Designing a minibinder against a Sel1 repeat protein

The target is a Sel1 repeat family protein, or possibly one domain of it. The site is mostly helical, with an acidic stretch at one end, a mix of polar and nonpolar side chains in the middle, and a leucine-rich surface at the other end.

Target sequence: MNHAISLNTAIIVTGVSKRTLWRRVSDGQIARQDNDARGRAMLTLANLVPMLCVPVAPEDFELLCEADAGDADAQNDLAQLFLDADRPDIALHWLQLAVDQEHPDAMHNLAKLHIKGIGVPKDETKGLMWLAKAASCGHPIASQQVAALQSLQKPQ

The starting binder, 66 residues long: MPSLSELLEEVFDSPRERAWSELQRIVALSKKRGRRRALRELKERARSGDGRILSVEELEREAERL

In silico complex, binder last:
């Protein structure tokens, strides 16, 4: 299978500008494939490998393609790979996409990033908001954390 | 009265939260799509079953049977 990712995803995971990516397509360094079903310009992933901000093994190509196609589980998993690689700036992109689909683990992960100031300025209030939303969507740890916070605040 | 920071530190510095985070990492770092999906399902079933989060070793042992 000749994996491809959208132009926008290529920009995110390489840090290379749109103009430069199109120049390399024009020069033959990156092969463009047929547009996907949503009309997105698709670039051959193998040609992008040397430019990736974080090494992505061939075993993870399918994960990247699934995340690019909108699979929320894949988006959350891909974010974990970027967090593990100490690139919370890239991970935040994928977490936000998963959060927009109400993915509970992504909401909980986003809460932690704000609370700890990882990749974003520390903002405990914003982190608490995401924690509460994760709990409302059924996240088991977030639910227990919210219940604990409520119990610790009671005057008794 | 504890501050918001102290309350958040307490609830995020728990063995249960750390185990859940590590299980997410193990799922994401799996190099096989089918194994990743199966590990994700095992994690979620532990949540809905007895409320106990599987250890890293327990999750890996169950995944070996897949």
């Amino acid at each position: 299978m000749n994996h491809a990712i959208s132009l926008n995803t290529a920009i995110i995971v390489t840090g290379v500008s749109k103009r430069t990516l199109w120049r390399r397509v024009s020069d033959g360094q990156i092969a463009r494939q047929d547009n996907d079903a949503r009309g997105r310009a698709m670039l051959t992933l193998a040609n992008l490998v040397p430019m990736l901000c974080v090494p992505v093994a061939p075993e993870d190509f399918e994960l990247l393609c699934e995340a690019d196609a909108g699979d929320a589980d894949a988006q959350n998993d891909l974010a974990q790979l970027f967090l593990d690689a100490d690139r919370p700036d890239i991970a935040l992109h994928w977490l936000q996409l998963a959060v927009d689909q109400e993915h509970p683990d992504a909401m909980h992960n986003l809460a932690k990033l704000h609370i700890k100031g990882i990749g974003v300025p520390k903002d405990e209030t914003k982190g608490l908001m995401w924690l509460a939303k994760a709990a409302s969507c059924g996240h088991p740890i977030a639910s227990q954390q919210v219940a604990a916070l409520q119990s610790l605040q009671k005057p008794q | 009265m504890p501050s918001l920071s102290e309350l958040l530190e307490e609830v995020f510095d728990s063995p249960r939260e750390r185990a859940w985070s590590e299980l997410q990492r193990i799922v994401a770092l799996s190099k096989k799509r089918g194994r990743r999906r199966a590990l994700r399902e095992l994690k979620e079933r532990a949540r809905s079953g007895d409320g106990r989060i599987l250890s890293v070793e327990e999750l890996e042992r169950e995944a070996e049977r897949l």

All structures and binding outcomes here come from a structure prediction model, not from measurement. A script chooses the mutations, and each mutant is compared with the parent, the best design up to that point.

We begin with Arg16His and Lys43Val. Binder Arg16, in helix 2, lies against target Ile141 and hydrogen bonds to Gln144, while Lys43, in helix 3, forms a salt bridge with target Asp105. Under these mutations, the predicted affinity moves downward. His16 only grazes the old partners, Val43 has no stable contact, and binder Trp20 and Gln24 lose hydrogen bonds to target Asp105 and Asn76. The lost polar links probably explain the decline.

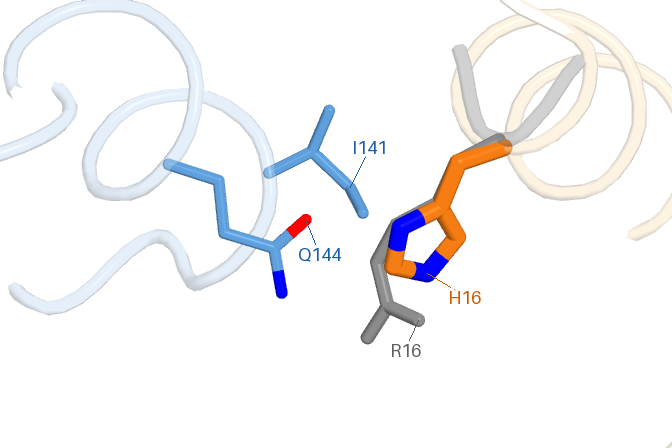
Arg16His near target Ile141 and Gln144, with the old side chain gray, the new one orange and target residues blue. These views use one predicted model apiece and draw its polar contacts as dashes; the text goes by what most predictions agree on, which may be fewer bonds.

Next come Val27Ile in helix 2 and Ala46Ile in helix 3. Val27 just brushes target Asp77, and Ala46 has no lasting contact with the target. The predicted binding verdict is a large improvement, and this mutant becomes the parent. The contacts do not explain it: both isoleucines stay as uninvolved as their predecessors, and binder Leu29 leaves target Leu81. The larger nonpolar side chains may stabilize the binder's own fold.

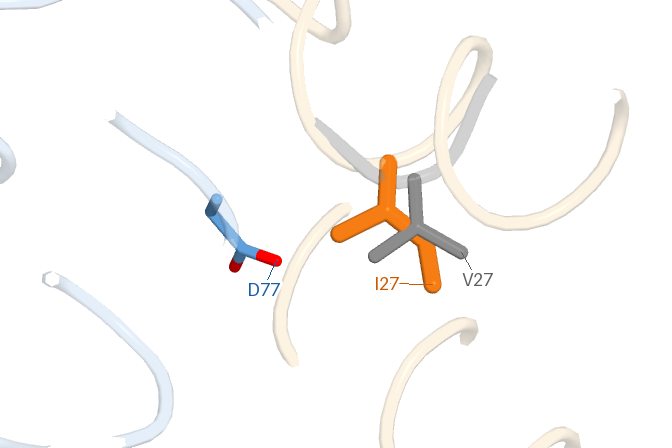
Val27Ile beside target Asp77.

Now consider Glu17Gln, Trp20Arg, Leu29Tyr and Arg36His. In helix 2, Glu17 pairs with target Lys112 and Gln145, Trp20 hydrogen bonds to Asp105 and His139 while covering Pro140 and Ile141, and Leu29 rests on Asp84. Arg36, in helix 3, forms a salt bridge with target Asp60 and lies along Leu63. This mutant is predicted to bind far less avidly than the parent. It cannot be placed reliably, perhaps because it gives up both charge pairing and a broad aromatic surface.

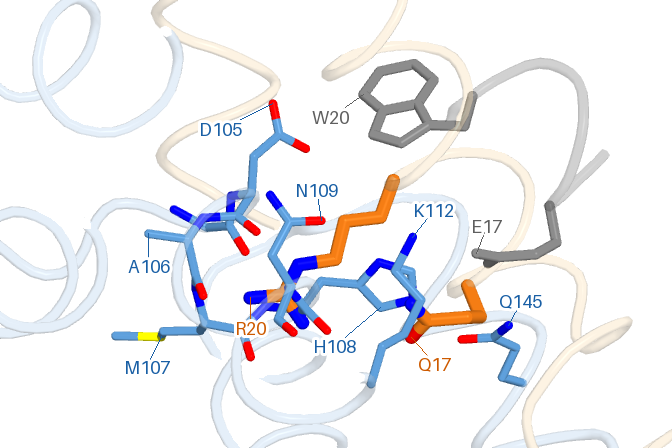
Trp20Arg and Glu17Gln overlaid on the parent's pose, near target Asp105, His108, Lys112 and Gln145.

Lys31Gly and Arg36Tyr change loop residue Lys31, which touches target Glu59 and pairs with Asp60, and Arg36, which also pairs with Asp60. The computed affinity moves sharply downward. Gly31 hardly reaches Glu59, Tyr36 hydrogen bonds to target Asp77 instead, and binder Trp20 slips off Pro140. A neutral hydrogen bond seems a poor substitute for positive charge on this acidic surface.

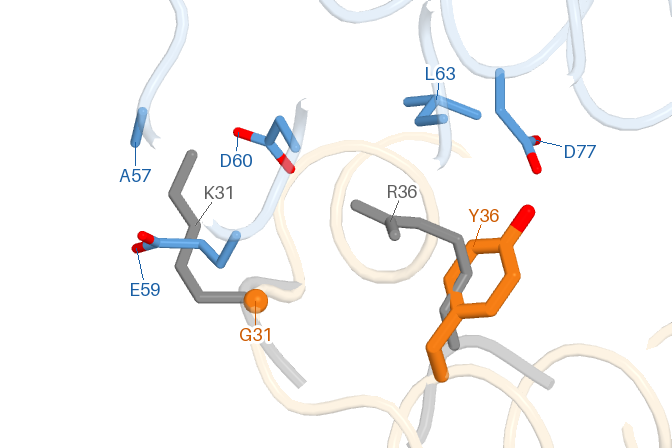
Arg36Tyr and Lys31Gly near target Glu59, Asp60, Leu63 and Asp77.

Another mutant combines Leu8Tyr, Ile27Trp, Arg36Val and Lys43His. Leu8, in helix 1, nestles against target Ile115, Glu124 and Leu149, Ile27 skims Asp77, and Arg36 and Lys43 pair with Asp60 and Asp105. The modelled verdict is much worse binding. No trustworthy pose emerges. Bulky rings may crowd the structure, and the lost positive charges may add to the cost.

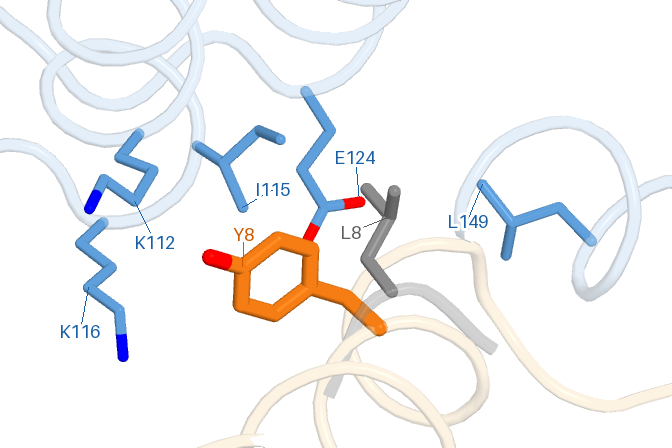
Leu8Tyr among target Ile115, Glu124 and Leu149.

Take Leu4Ile, Ala28Glu, Leu29Met and Arg40Phe. Leu4 lightly touches target Glu124 and Leu128, Ala28 sits against Asp77 and Gln80, and Leu29 meets Asp84. Arg40, in helix 3, lies on target Asp73 and forms a salt bridge with Asp77. We expect this mutant to bind far less avidly than the parent. Its placement is uncertain, but a plausible cause is that Asp77 loses a positive partner and gains a negative neighbor.

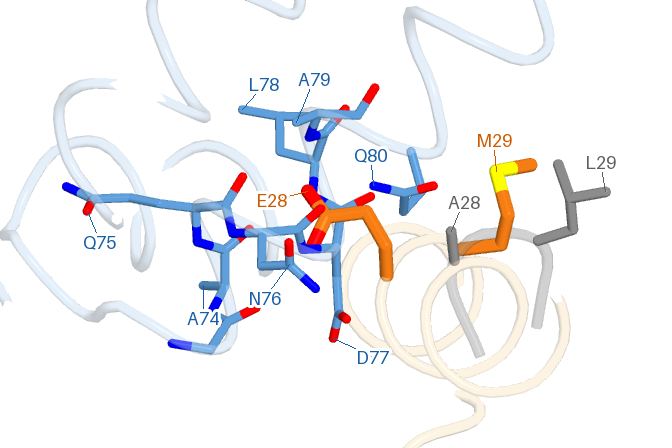
Ala28Glu and Leu29Met overlaid on the parent's pose, near target Asp73, Asp77 and Gln80.

Leu4Lys, Glu10Gln, Glu17Asp and Lys43Arg follow. Leu4 and Glu10 sit at the fringe, near target Leu128 and Leu152 respectively, while Glu17 pairs with Lys112 and Gln145, and Lys43 with Asp105. The predicted affinity falls steeply. Yet Asp17 keeps its partners, Arg43 adds salt bridges to target Asp73 and Asp77, and binder Asp13 gains one to Lys116. Lys4 remains marginal, Gln10 loses touch, and Trp20 leaves target Pro140. These small losses do not clearly explain the result, but extra salt bridges evidently need not help.

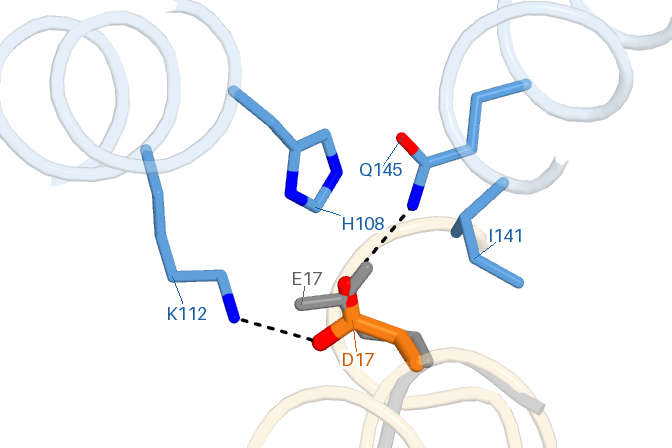
Glu17Asp near target Lys112 and Gln145.

Glu10Ser and Phe12Pro both lie in helix 1. Glu10 grazes target Leu152, whereas Phe12 fits among Lys112, Ile115, Leu131 and Gln145. The computed verdict is greatly worsened binding. The model finds no convincing arrangement for the complex. Proline is the likelier cause, since it removes the aromatic ring and lacks the backbone NH that a helix uses for hydrogen bonding.

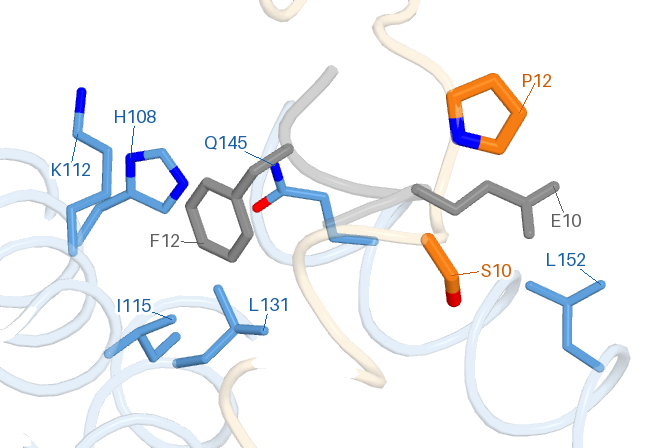
Phe12Pro and Glu10Ser overlaid on the parent's pose, near target Lys112, Ile115, Leu131, Gln145 and Leu152.

We turn to Gln24Arg and Lys31Tyr. Gln24, in helix 2, hydrogen bonds to target Asn76 and Asn109 and touches Asp105, and Lys31 pairs with Asp60. The mutant is predicted to bind much less avidly than the parent, and its pose is unreliable. Glutamine can both donate and accept hydrogen bonds, which suits asparagine partners. The longer arginine, only a donor, may fit badly, and tyrosine cannot replace the lysine's charge.

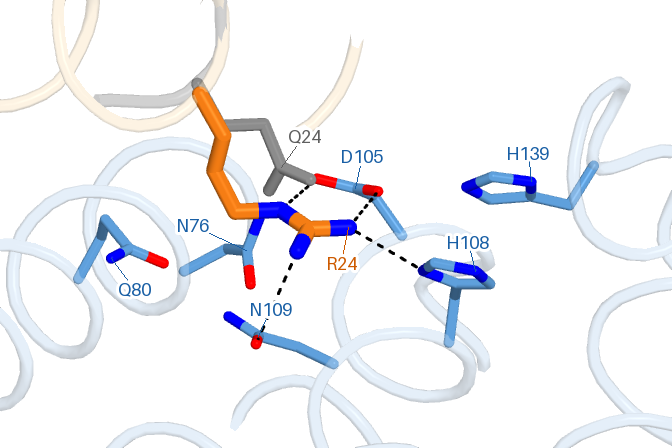
Gln24Arg near target Asn76, Asp105 and Asn109.

Pro2Lys and Leu7Arg alter the binder's N-terminal end. Pro2 makes no regular contact, and Leu7 leans on target Leu152 and Gln153. The predicted affinity barely moves, so the parent stays. Lys2 remains free, and Arg7 keeps the same neighbors, presumably through its hydrocarbon stem. Elsewhere, binder Glu17 gains a hydrogen bond to target His108 and Gln24 reaches Gln80, with no evident benefit.

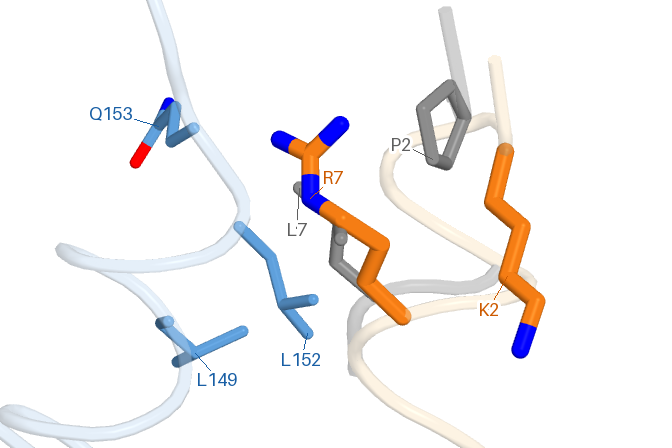
Leu7Arg and Pro2Lys near target Leu149, Leu152 and Gln153.

Trp20Asn and Arg25Lys are both in helix 2. Trp20 spans target Asp105, His139, Pro140 and Ile141, and Arg25 forms a salt bridge with Asp84. The modelled verdict is weaker binding. Asn20 keeps the Asp105 hydrogen bond and the Ile141 contact but loses His139 and Pro140, while Lys25 rests on target Gln80 instead of pairing with Asp84. Nearby contacts also rearrange. The shorter side chains probably cannot cover the same ground.

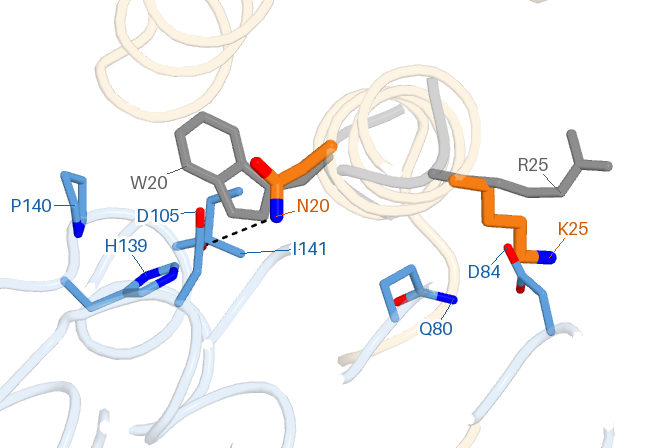
Trp20Asn and Arg25Lys near target Gln80, Asp84, Asp105, His139, Pro140 and Ile141.

Now take Pro2Lys with Leu7Ala, Arg16Asn and Ser55Thr. Loop residues Pro2 and Ser55 have no stable target contacts, Leu7 meets target Leu152 and Gln153, and Arg16 hydrogen bonds to Gln144. This mutant is expected to bind more avidly than the parent, and it takes over that role with all its mutations. Binder Lys2, Ala7 and Glu10 now gather around target Leu152, Asn16 keeps the Gln144 hydrogen bond, Gln24 reaches Gln80, and Thr55 stays clear. The small alanine may let its neighbors approach, since Lys2 did not engage alongside Arg7, but no mutation can be credited alone.

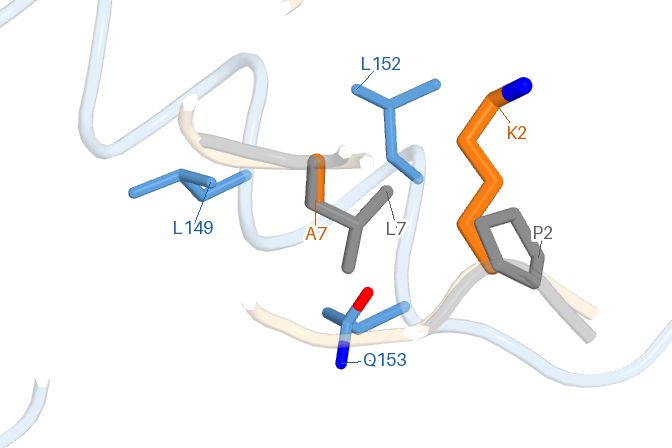
Leu7Ala and Pro2Lys near target Leu149, Leu152 and Gln153.

Next are Val11Tyr and Glu17Ser. Val11, in helix 1, contacts target Gln145, Ala148 and Leu149, with a backbone hydrogen bond to Gln145, and Glu17 pairs with Lys112 and Gln145. The computed affinity moves far downward. Tyr11 keeps the backbone bond but loses Leu149, Ser17 loses its polar links, and binder Glu10 leaves Leu152. Phe12 gains contact with target His108, which apparently cannot offset the missing salt bridge and poorer nonpolar fit.

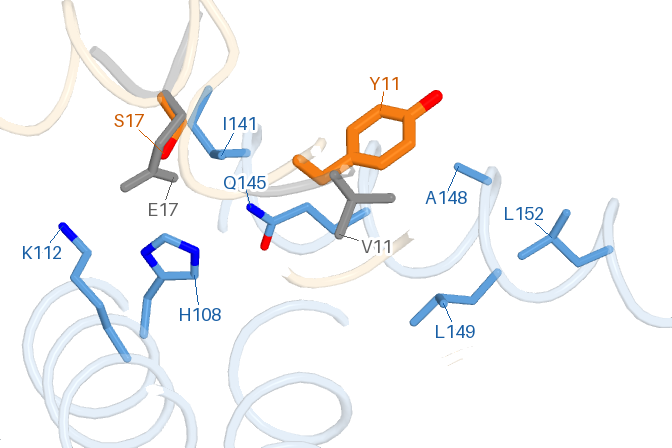
Val11Tyr and Glu17Ser near target Lys112, Gln145, Ala148 and Leu149.

Consider Lys2Arg, Glu17Gln, Leu29Met and Arg36Glu. Lys2 touches target Leu152 and Leu29 touches Asp84, while Glu17 and Arg36 form salt bridges with Lys112 and Asp60. The predicted verdict is far weaker binding, with no dependable pose. The likely trouble is electrostatic: position 17 loses its charge, and position 36 would present an acid to an acid.

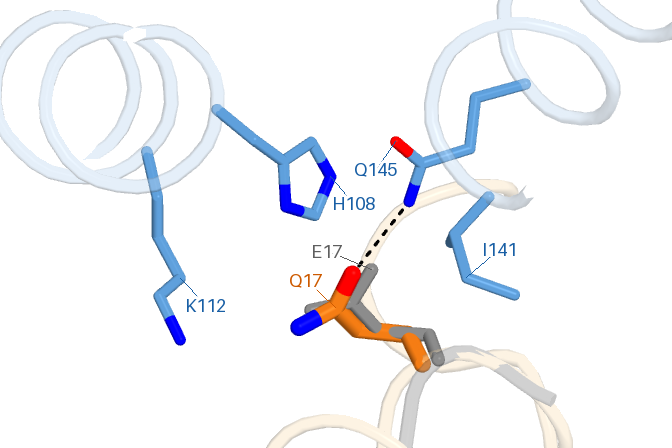
Glu17Gln near target His108, Lys112, Ile141 and Gln145.

Arg36Pro and Arg40Met replace the helix 3 arginines that pair with target Asp60 and Asp77. The model predicts much less avid binding than for the parent. Neither new residue holds a contact, and binder Lys43 sits less closely on target Asp105, though Leu29 regains Leu81. Helix 3 probably loses its electrostatic hold, and proline may also distort it.

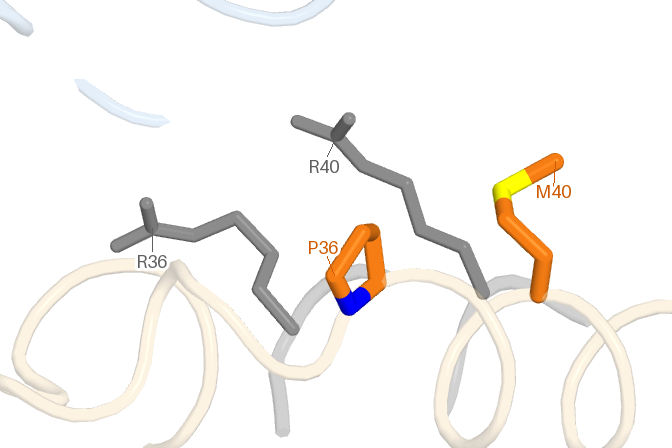
Arg40Met and Arg36Pro with the parent overlaid on the new pose, and no target residue near enough to draw.

Another combination is Ser3Trp, Phe12Asn, Glu17Trp and Arg47Leu. Ser3 skims target Gln153, Phe12 fills the patch around Ile115 and Leu131, Glu17 pairs with Lys112, and Arg47, in helix 3, lies on Pro140. The predicted affinity drops heavily. Trp3 meets target Leu152 and Gln153, Trp17 covers His108, Lys112 and Ile141, and Leu47 keeps Pro140. Asn12, however, only hydrogen bonds to Gln145, binder Val11 loses its backbone bond, and Lys2 and Glu10 leave Leu152. Added bulk seemingly cannot replace the phenylalanine's fit and the salt bridge.

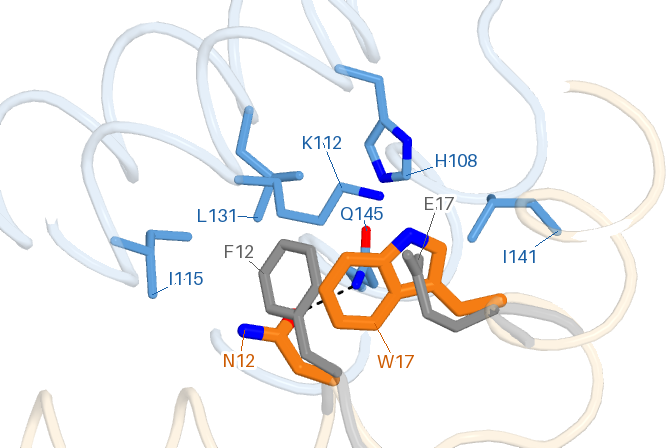
Glu17Trp and Phe12Asn near target His108, Lys112, Ile115, Leu131 and Gln145.

Leu4Asn and Leu8Lys make helix 1 more polar. Leu4 brushes target Glu124, Leu128 and Gln153, and Leu8 sits against Ile115, Glu124 and Leu149. The computed verdict is much worse binding. The pose shifts: Lys8 pairs with Glu124 but abandons the nonpolar residues, and Asn4 just grazes Leu152. Binder Ser5 loses its hydrogen bond to Glu124, and Lys2 and Glu10 leave Leu152. Nonpolar contact appears to matter more here than a salt bridge.

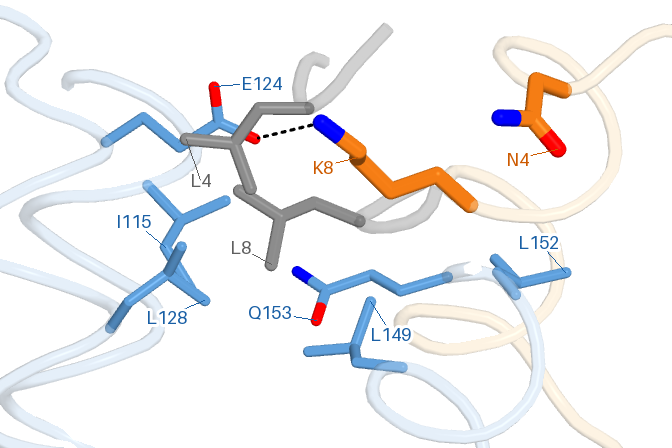
Leu8Lys and Leu4Asn near target Ile115, Glu124, Leu128, Leu149 and Leu152.

The best design overall carries Val27Ile and Ala46Ile together with Pro2Lys, Leu7Ala, Arg16Asn and Ser55Thr. It is predicted to bind far better than the starting binder, and its interface is modelled with confidence.

Final sequence: MKSLSEALEEVFDSPNERAWSELQRIIALSKKRGRRRALRELKERIRSGDGRILTVEELEREAERL

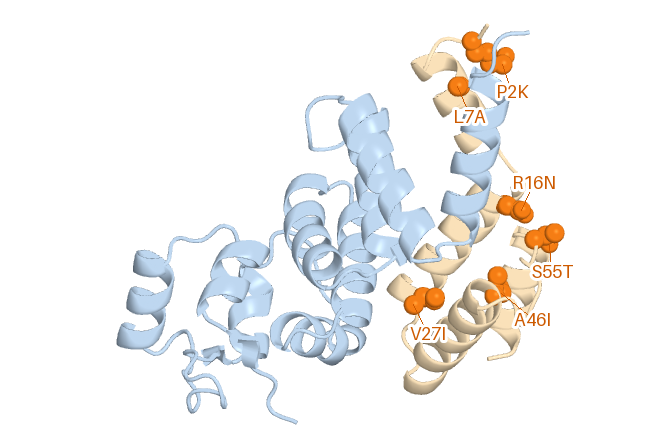
The final complex, with the target pale blue, the binder pale orange and side chains that differ from the start as orange spheres.

What does this target want? Every mutant changes several residues, so preferences at individual positions are inferences. On helix 1, the predictions favor nonpolar Leu8, Val11 and Phe12 against target Ile115, Leu131 and Leu149. Position 7 is more forgiving, and alanine there accompanies closer contact with target Leu152.

On helix 2, they favor a hydrogen bond from position 16 to target Gln144, glutamate at 17 for Lys112, tryptophan at 20 across His139 to Ile141, and glutamine at 24 for Asn76 and Asn109. Binder position 28 seems to suit a small, uncharged residue. The target's Asp60, Asp77, Asp84 and Asp105 call for the positive charges of binder Arg25, Lys31, Arg36, Arg40 and Lys43. The isoleucine pair at 27 and 46 is favored despite hardly meeting the target.

The predictions weigh against prolines in the contacting helices, acids facing the acidic stretch, and trading fitted nonpolar side chains for polar or bulkier ones. Even swaps that preserve charge, or add salt bridges, deserve caution when the existing side chain already fits.